# Mutational analysis of a minibinder against a Pseudonocardia SnoaL-like protein

## The starting design and its pose

The starting design was a 65-residue, three-helix minibinder directed against a SnoaL-like domain-containing protein from Pseudonocardia. All structures and binding outcomes described here were computed, and none was measured.

Target sequence: MFEALAGALAAREWDTAAELYAEDVQVTNRFDPDGPVTKTGRAAVRDFFVGLGSKLDSLTIERPTLYPGSDPEYLTAEFDFAAIAGGGAAKFTLPAVFILRVRDGLIIESRDYIGPRQS

Starting binder sequence: SSELREALARLIYVYVFSDDEEKLERALFEFIEALKNSDDDDREYYMKVLYAFIREMRRRRRRRQ

A model of the two together, with the target as the first chain:
């Protein structure tokens, strides 16, 4: 599951990445600079990934650690987002935690904590 | 300088995660001000990054029109 997401983002396969999310998924970036806005639905998630692709030359998930919850639907992923922007001029890494709820092999909820500071 | 690094980090985050042009312009202005007040030996590198972001923001603005 999470490895497939990481692979799809690295390959810039935005539809493939979005298909890992349920049709009625809810995704929140808790540190969103526009306030905590929840994206609802697979189409909104896809549009967000396409938007990232237009802004970044490269986006990869590095050194993921997975923490299964006591509730079998829950999985926490801790990792670094590594990104390149500006035609290679800017390289940065953002620490991140996703709290995922998974049902029937699909992400039905994601609470994303994407750090606003480079490491 | 830590102020310059922090201003750049904020600019990057707003650029990546926000569609608000006003927030992006404010973040860019803050980075420019930090750069003007800096005597950082890496000034040339930060100028290169600044111009790269200005070019990308202009590309985004044209695509919206």

Helix 1 of the binder supplied most of the interface. Its Tyr13 and Phe17 lay on a largely nonpolar target surface that included Pro33, Leu94 and Ile114, while Ile12 and Val16 rested on target Phe92, and Tyr15 met target Lys55. The following loop and the start of helix 2 faced target Asp34, and helix 3 touched target Gly86. Each variant was made from, and compared with, the best design up to that point, called the working design.

## The end of helix 1 and the adjoining loop

V16I left predicted affinity essentially unchanged and was not kept. Like valine, isoleucine lay against target Phe92 and hydrogen-bonded through its backbone to target Lys55. The extra carbon apparently fitted without adding anything useful.

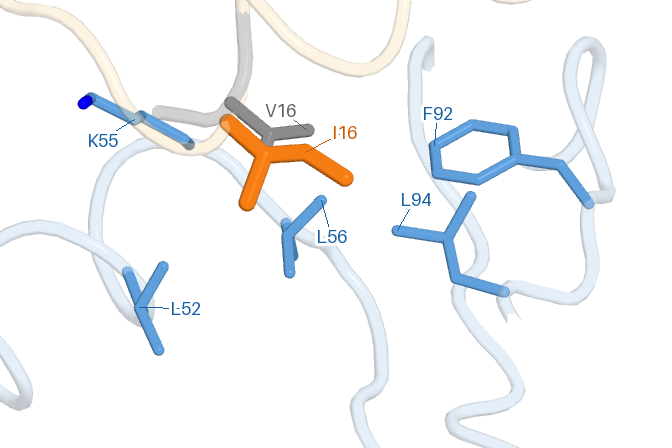
V16I beside target Lys55, Leu56 and Phe92, with the old side chain in gray, the new one in orange and target residues in blue. Dashes in these pictures mark polar contacts in a single prediction; the text follows the consensus of the predictions, so the two can differ.

S18M was predicted to be harmful. Binder Ser18, in the loop, had formed a hydrogen bond with target Asp34, and the methionine variant could not be placed reliably on the target. Losing a small hydroxyl partner for that carboxylate may have been responsible, although no new contacts could be examined.

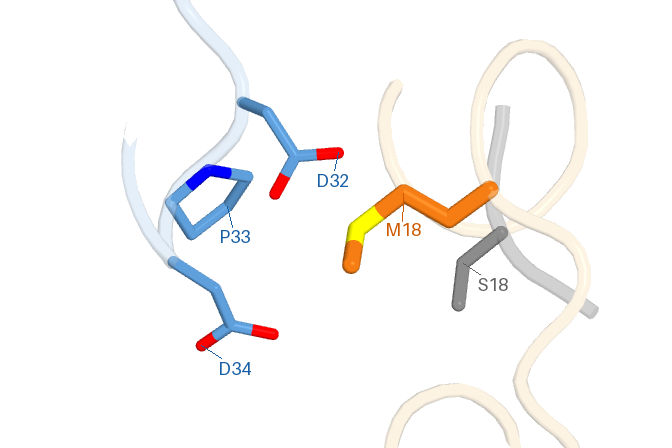
S18M near target Asp32, Pro33 and Asp34.

## The central face of helix 1

I12G gave a better predicted binder and became the working design. Isoleucine had packed against target Phe92, which glycine only grazed. Elsewhere, binder Val16 reached target Leu56, Tyr45 hydrogen-bonded to the backbone of target Ala89, and Tyr13 exchanged its packing on target Phe31 for a hydrogen bond to that residue's backbone. Glycine usually destabilizes a helix, but removing bulk here may have let the binder settle more favorably.

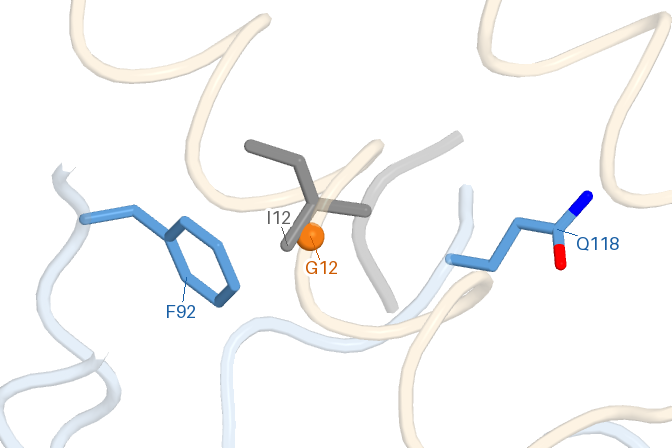
I12G with target Phe92 and Gln118.

With A9V+E56N, predicted affinity fell sharply, and the pair was discarded. Binder Ala9 had rested on target Pro116, and Glu56 in helix 3 had made marginal contact with target Gly86. No dependable pose emerged for the variant. A β-branched valine could have crowded the helix 1 face, but the effects of the two mutations could not be separated.

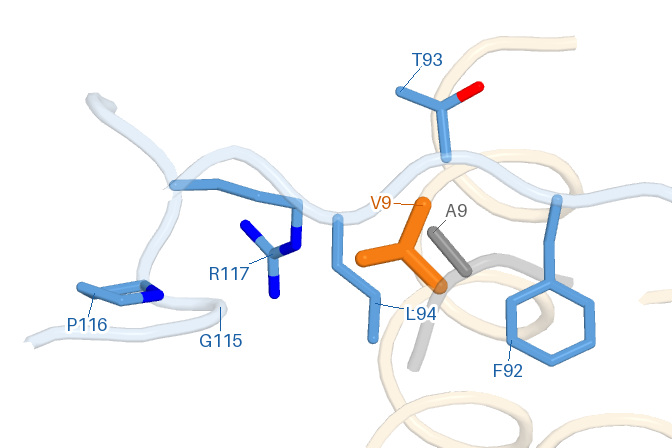
A9V among target Phe92, Thr93, Leu94 and Pro116.

Y15L was predicted to bind worse. The binder's tyrosine had both packed against target Lys55 and hydrogen-bonded to its backbone, whereas leucine was left with only a hydrogen bond from its own main chain. A flat ring probably covered the aliphatic part of the lysine better than a shorter, branched side chain.

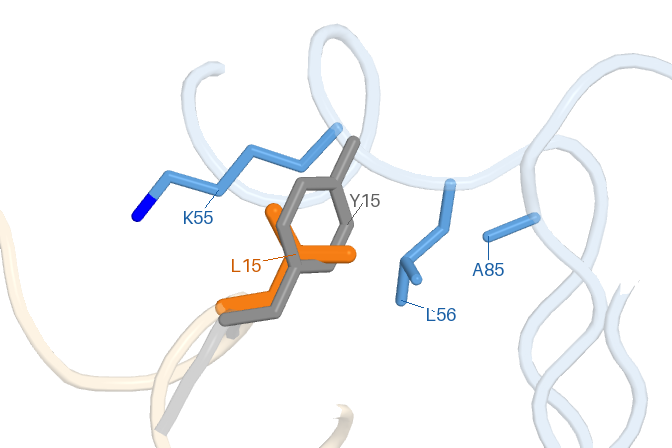
Y15L next to target Lys55, Leu56 and Ala85.

Predicted affinity rose with Y13W, which was carried forward. Tryptophan preserved the hydrogen bonds to the backbone of target Phe31 and Ile114 and the packing on Pro33, Leu94, Gly115 and Pro116, while trading side-chain packing on Ile114 for Phe31. Binder Leu8 and Phe53 also reached target Phe92, although Tyr45 lost its bond to target Ala89. The larger indole plausibly filled this nonpolar site more fully while still offering a hydrogen-bond donor.

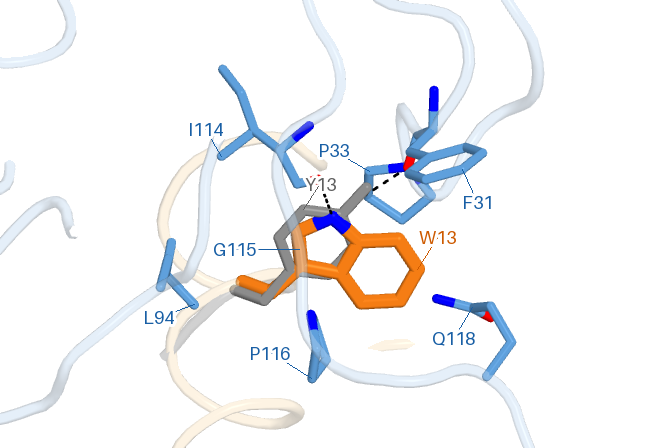
Y13W surrounded by target Phe31, Pro33, Leu94, Ile114 and Pro116.

## The target strand from Ala89 to Leu94 and the C-terminal tail

Y45E produced a poorer predicted binder. Tyr45, in binder helix 3, had hydrogen-bonded to the backbone of target Lys91, but glutamate found no lasting partner, and new packing of binder Ala9 on target Pro116 did not compensate. Despite the nearby lysine, this site seemed to call for tyrosine's reach and donor hydroxyl rather than a negative charge.

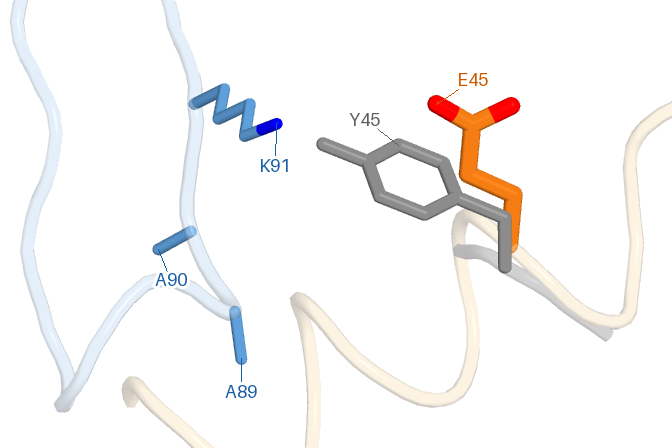
Y45E alongside target Ala89, Ala90 and Lys91.

A9D+L50R was predicted to be helpful, and both mutations entered the working design. Binder Ala9 had by then only brushed the target. Aspartate formed a salt bridge with target Arg117, hydrogen-bonded to the backbone of Thr93 and packed against Pro116 and Arg117. Binder Asp19 gained a main-chain bond to target Asp34, while Leu8 and Trp13 lost packing on target Phe92 and Phe31, respectively. Position 50 had no persistent target contact as either residue, making Asp9 the likelier contributor, though it was not tested alone.

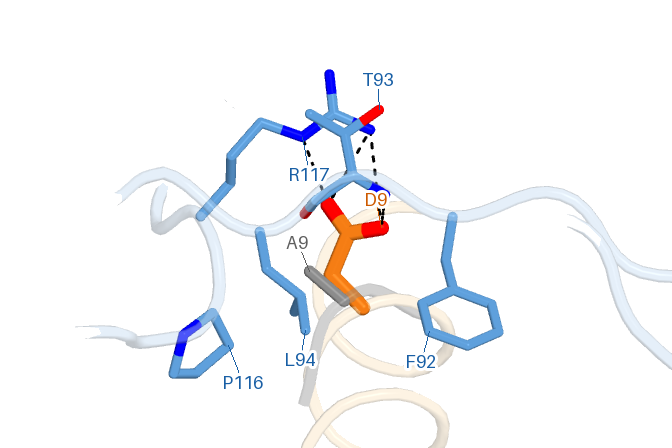
A9D with target Thr93, Pro116 and Arg117.

The double mutant R5Q+R10Y was predicted to bind better and replaced the working design. Binder Arg5 had lain against target Arg117, placing two positive charges together. Glutamine removed that pairing and hydrogen-bonded to the backbone of target Lys91. At position 10, tyrosine packed on target Pro116 as arginine had. Relief of repulsion and a favorable ring–proline contact were both plausible explanations, and the variant did not distinguish them.

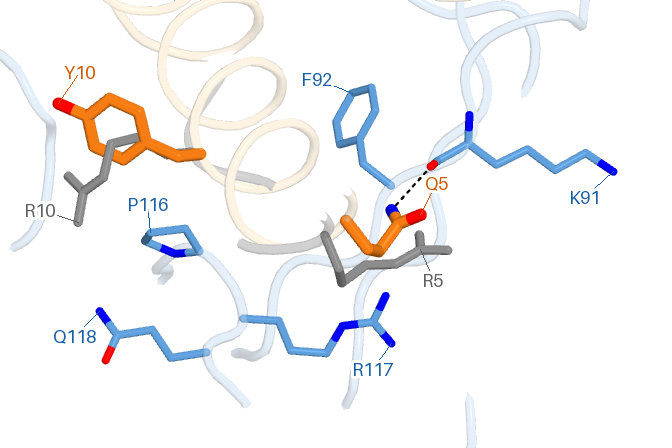
R5Q+R10Y near target Lys91, Pro116 and Arg117.

V49W+R59S was a much poorer predicted binder. Binder Val49 had packed on target Ala90, and tryptophan spread across Ala89, Ala90 and Lys91. However, binder Tyr45 lost its bond to the Ala89 backbone, which had re-formed in the working design. Position 59 had no stable target contact before or after. The indole may have disturbed the seating of helix 3 despite touching more residues, although an indirect effect of R59S remained possible.

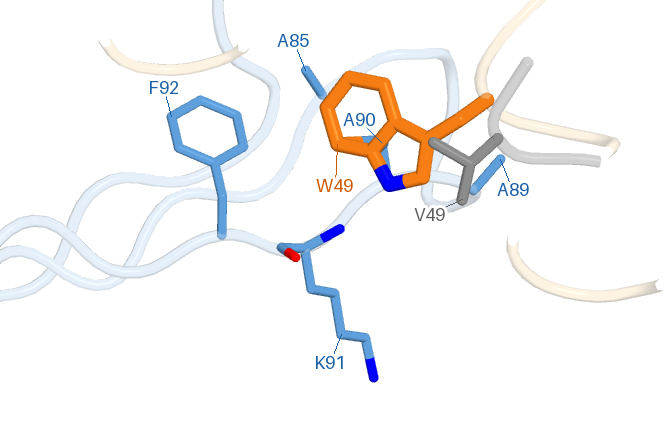
V49W against target Ala89, Ala90 and Lys91.

Q5N lowered predicted affinity, so glutamine stayed. The hydrogen bond from binder Gln5 to the backbone of target Lys91 disappeared, and asparagine made no sustained contact in its place. Because both residues carry an amide, the missing methylene probably left it short of the strand.

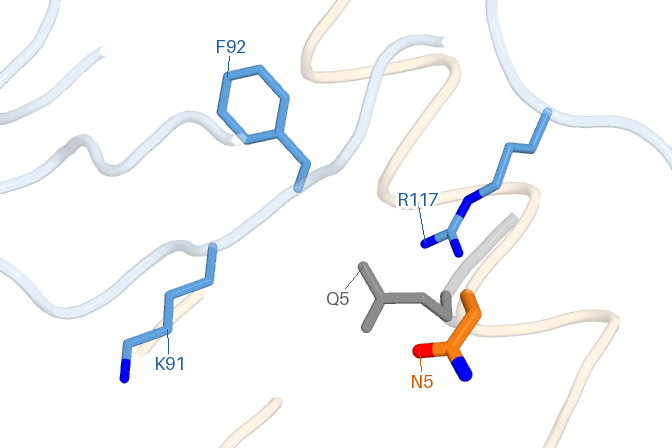
Q5N with target Lys91, Phe92 and Arg117.

## The flanks of the interface

D19K was predicted to be harmless but offered no gain, and was not adopted. Binder Asp19, initially paired with target Lys55, now contacted target Asp34 through its main chain, and lysine did the same. A main-chain interaction would explain the tolerance of charge reversal. Binder Arg60 also ceased to lie near target Lys55, without evident benefit.

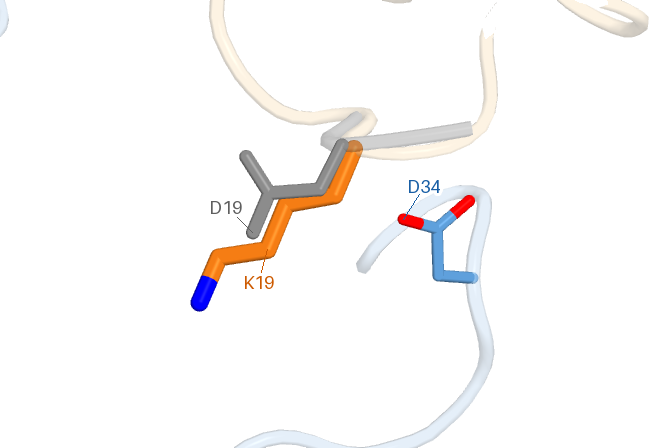
D19K beside target Asp34.

E6L+V49M was expected to hurt binding. Binder Glu6 had hydrogen-bonded to both the backbone and side chain of target Ser119, whereas leucine merely packed along Arg117, Gln118 and Ser119. Methionine at position 49 kept the contact with target Ala90, but binder Tyr45 lost its bonds to target Ala89 and Lys91, and Asp9 lost packing on target Arg117. Polar contacts thus suffered at two sites, and either mutation could have been responsible.

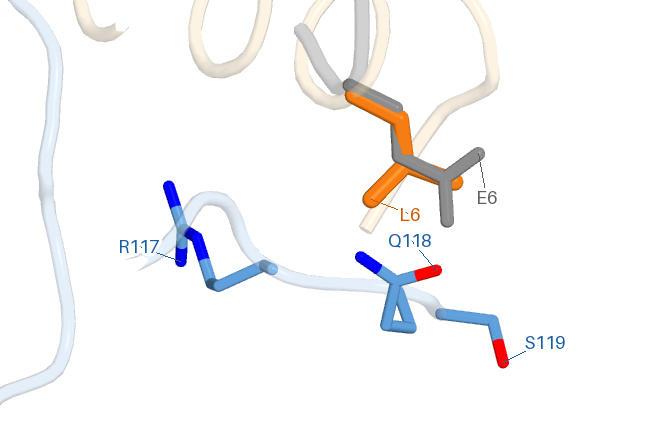
E6L along target Arg117, Gln118 and Ser119.

Predicted affinity fell with Y15F+F53L. Lacking the hydroxyl, binder Phe15 gave up the hydrogen bond to target Lys55 but packed on Lys55, Leu56 and Ala85. Leu53 touched target Ala90 as Phe53 had, and binder Ser18 lost its packing on target Pro33. The decline could have reflected the missing bond, the smaller side chain in helix 3, or both.

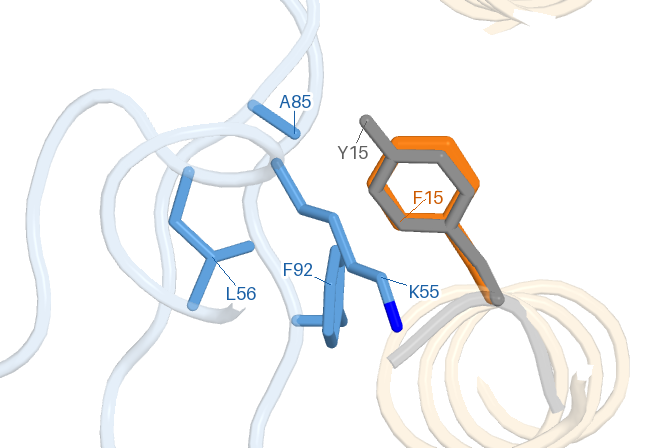
Y15F among target Lys55, Leu56, Ala85 and Phe92.

D19R+K23Y was predicted to bind about as well as the working design, which was retained. Binder position 19 again kept its main-chain bond to target Asp34. In helix 2, Lys23 had formed a salt bridge with that aspartate and a hydrogen bond to the backbone of target Pro33, and tyrosine replaced both with packing on the proline. The new packing may have offset the lost polar contacts.

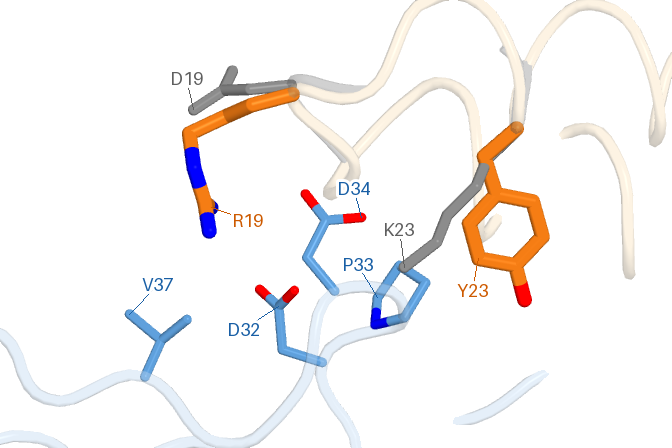
D19R+K23Y near target Asp32, Pro33 and Asp34.

D20E was neutral for predicted affinity and was set aside. The longer binder side chain added packing on target Asp34 but still placed one negative charge near another, and binder Ser18 lost its contact with target Pro33. The underlying charge mismatch was therefore unchanged.

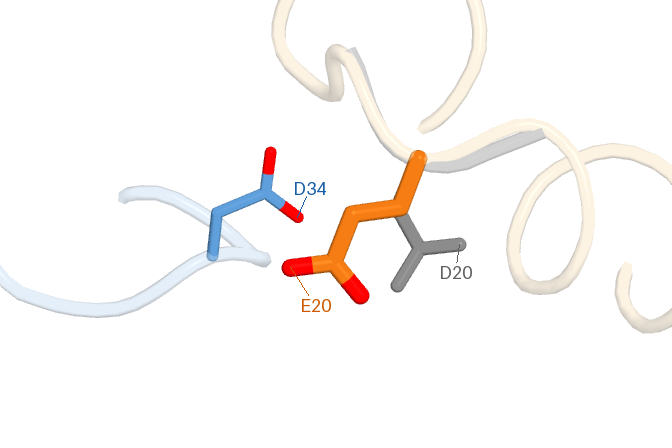
D20E next to target Asp34.

E6D+Y15F made no clear difference to predicted binding and was not carried forward. Binder Asp6 reproduced glutamate's packing on target Gln118 and Ser119 and its hydrogen bonds to Ser119, which binder Ser2 now also bonded. Phe15 kept the packing on target Lys55 without the hydrogen bond. This suggested that the ring mattered more than the hydroxyl and cast suspicion on F53L in the earlier pair, although compensation by E6D could not be excluded.

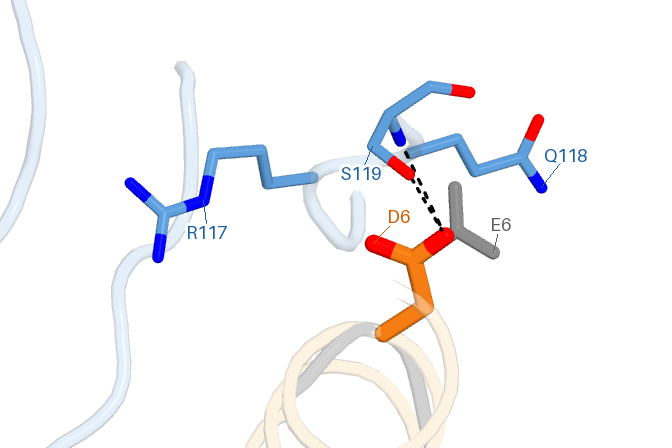
E6D with target Arg117, Gln118 and Ser119.

## The final design

The best design overall was the one reached with R5Q+R10Y, carrying R5Q+A9D+R10Y+I12G+Y13W+L50R. It was predicted to bind far better than the starting design, and its interface was modelled with confidence.

Final binder sequence: SSELQEALDYLGWVYVFSDDEEKLERALFEFIEALKNSDDDDREYYMKVRYAFIREMRRRRRRRQ

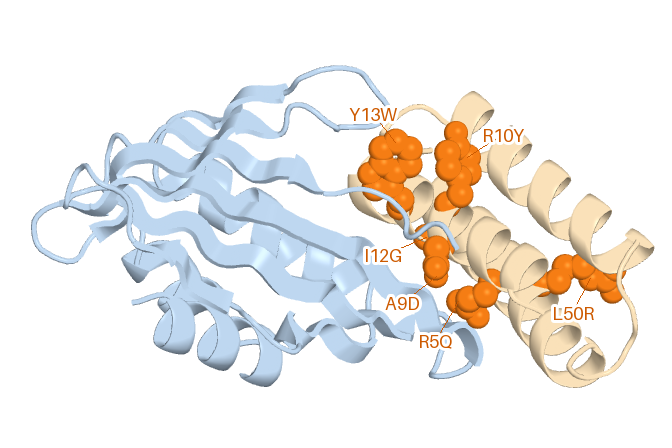
The final complex, with the target in pale blue, the binder in pale orange and side chains that differ from the start as orange spheres.

## What the target favored

The predictions favored an interface carried by binder helix 1, with tryptophan at position 13 on the surface formed by target Pro33, Leu94 and Pro116, and glycine rather than isoleucine at 12. Valine or isoleucine at 16 and an aromatic ring at 15 suited target Phe92 and Lys55, respectively. Phe17 lay against target Phe48 and Ile114 but was never varied.

Toward the target's tail, the favored designs had aspartate at binder position 9 opposite target Arg117, an acidic residue at 6 for target Ser119, and tyrosine at 10 on target Pro116, though each was judged only in combination. Hydrogen bonds to the backbone of target Ala89 and Lys91 were best served by binder Tyr45 and Gln5. Serine was preferred to methionine at 18, beside target Asp34, while position 19 tolerated either charge.

The predictions argued against shortening Gln5, putting an acid at 45 or replacing the ring at 15 with leucine. With less certainty, because these changes came in pairs, they also discouraged arginine at 5, leucine at 6 or 53, valine at 9, and side chains larger than valine at 49.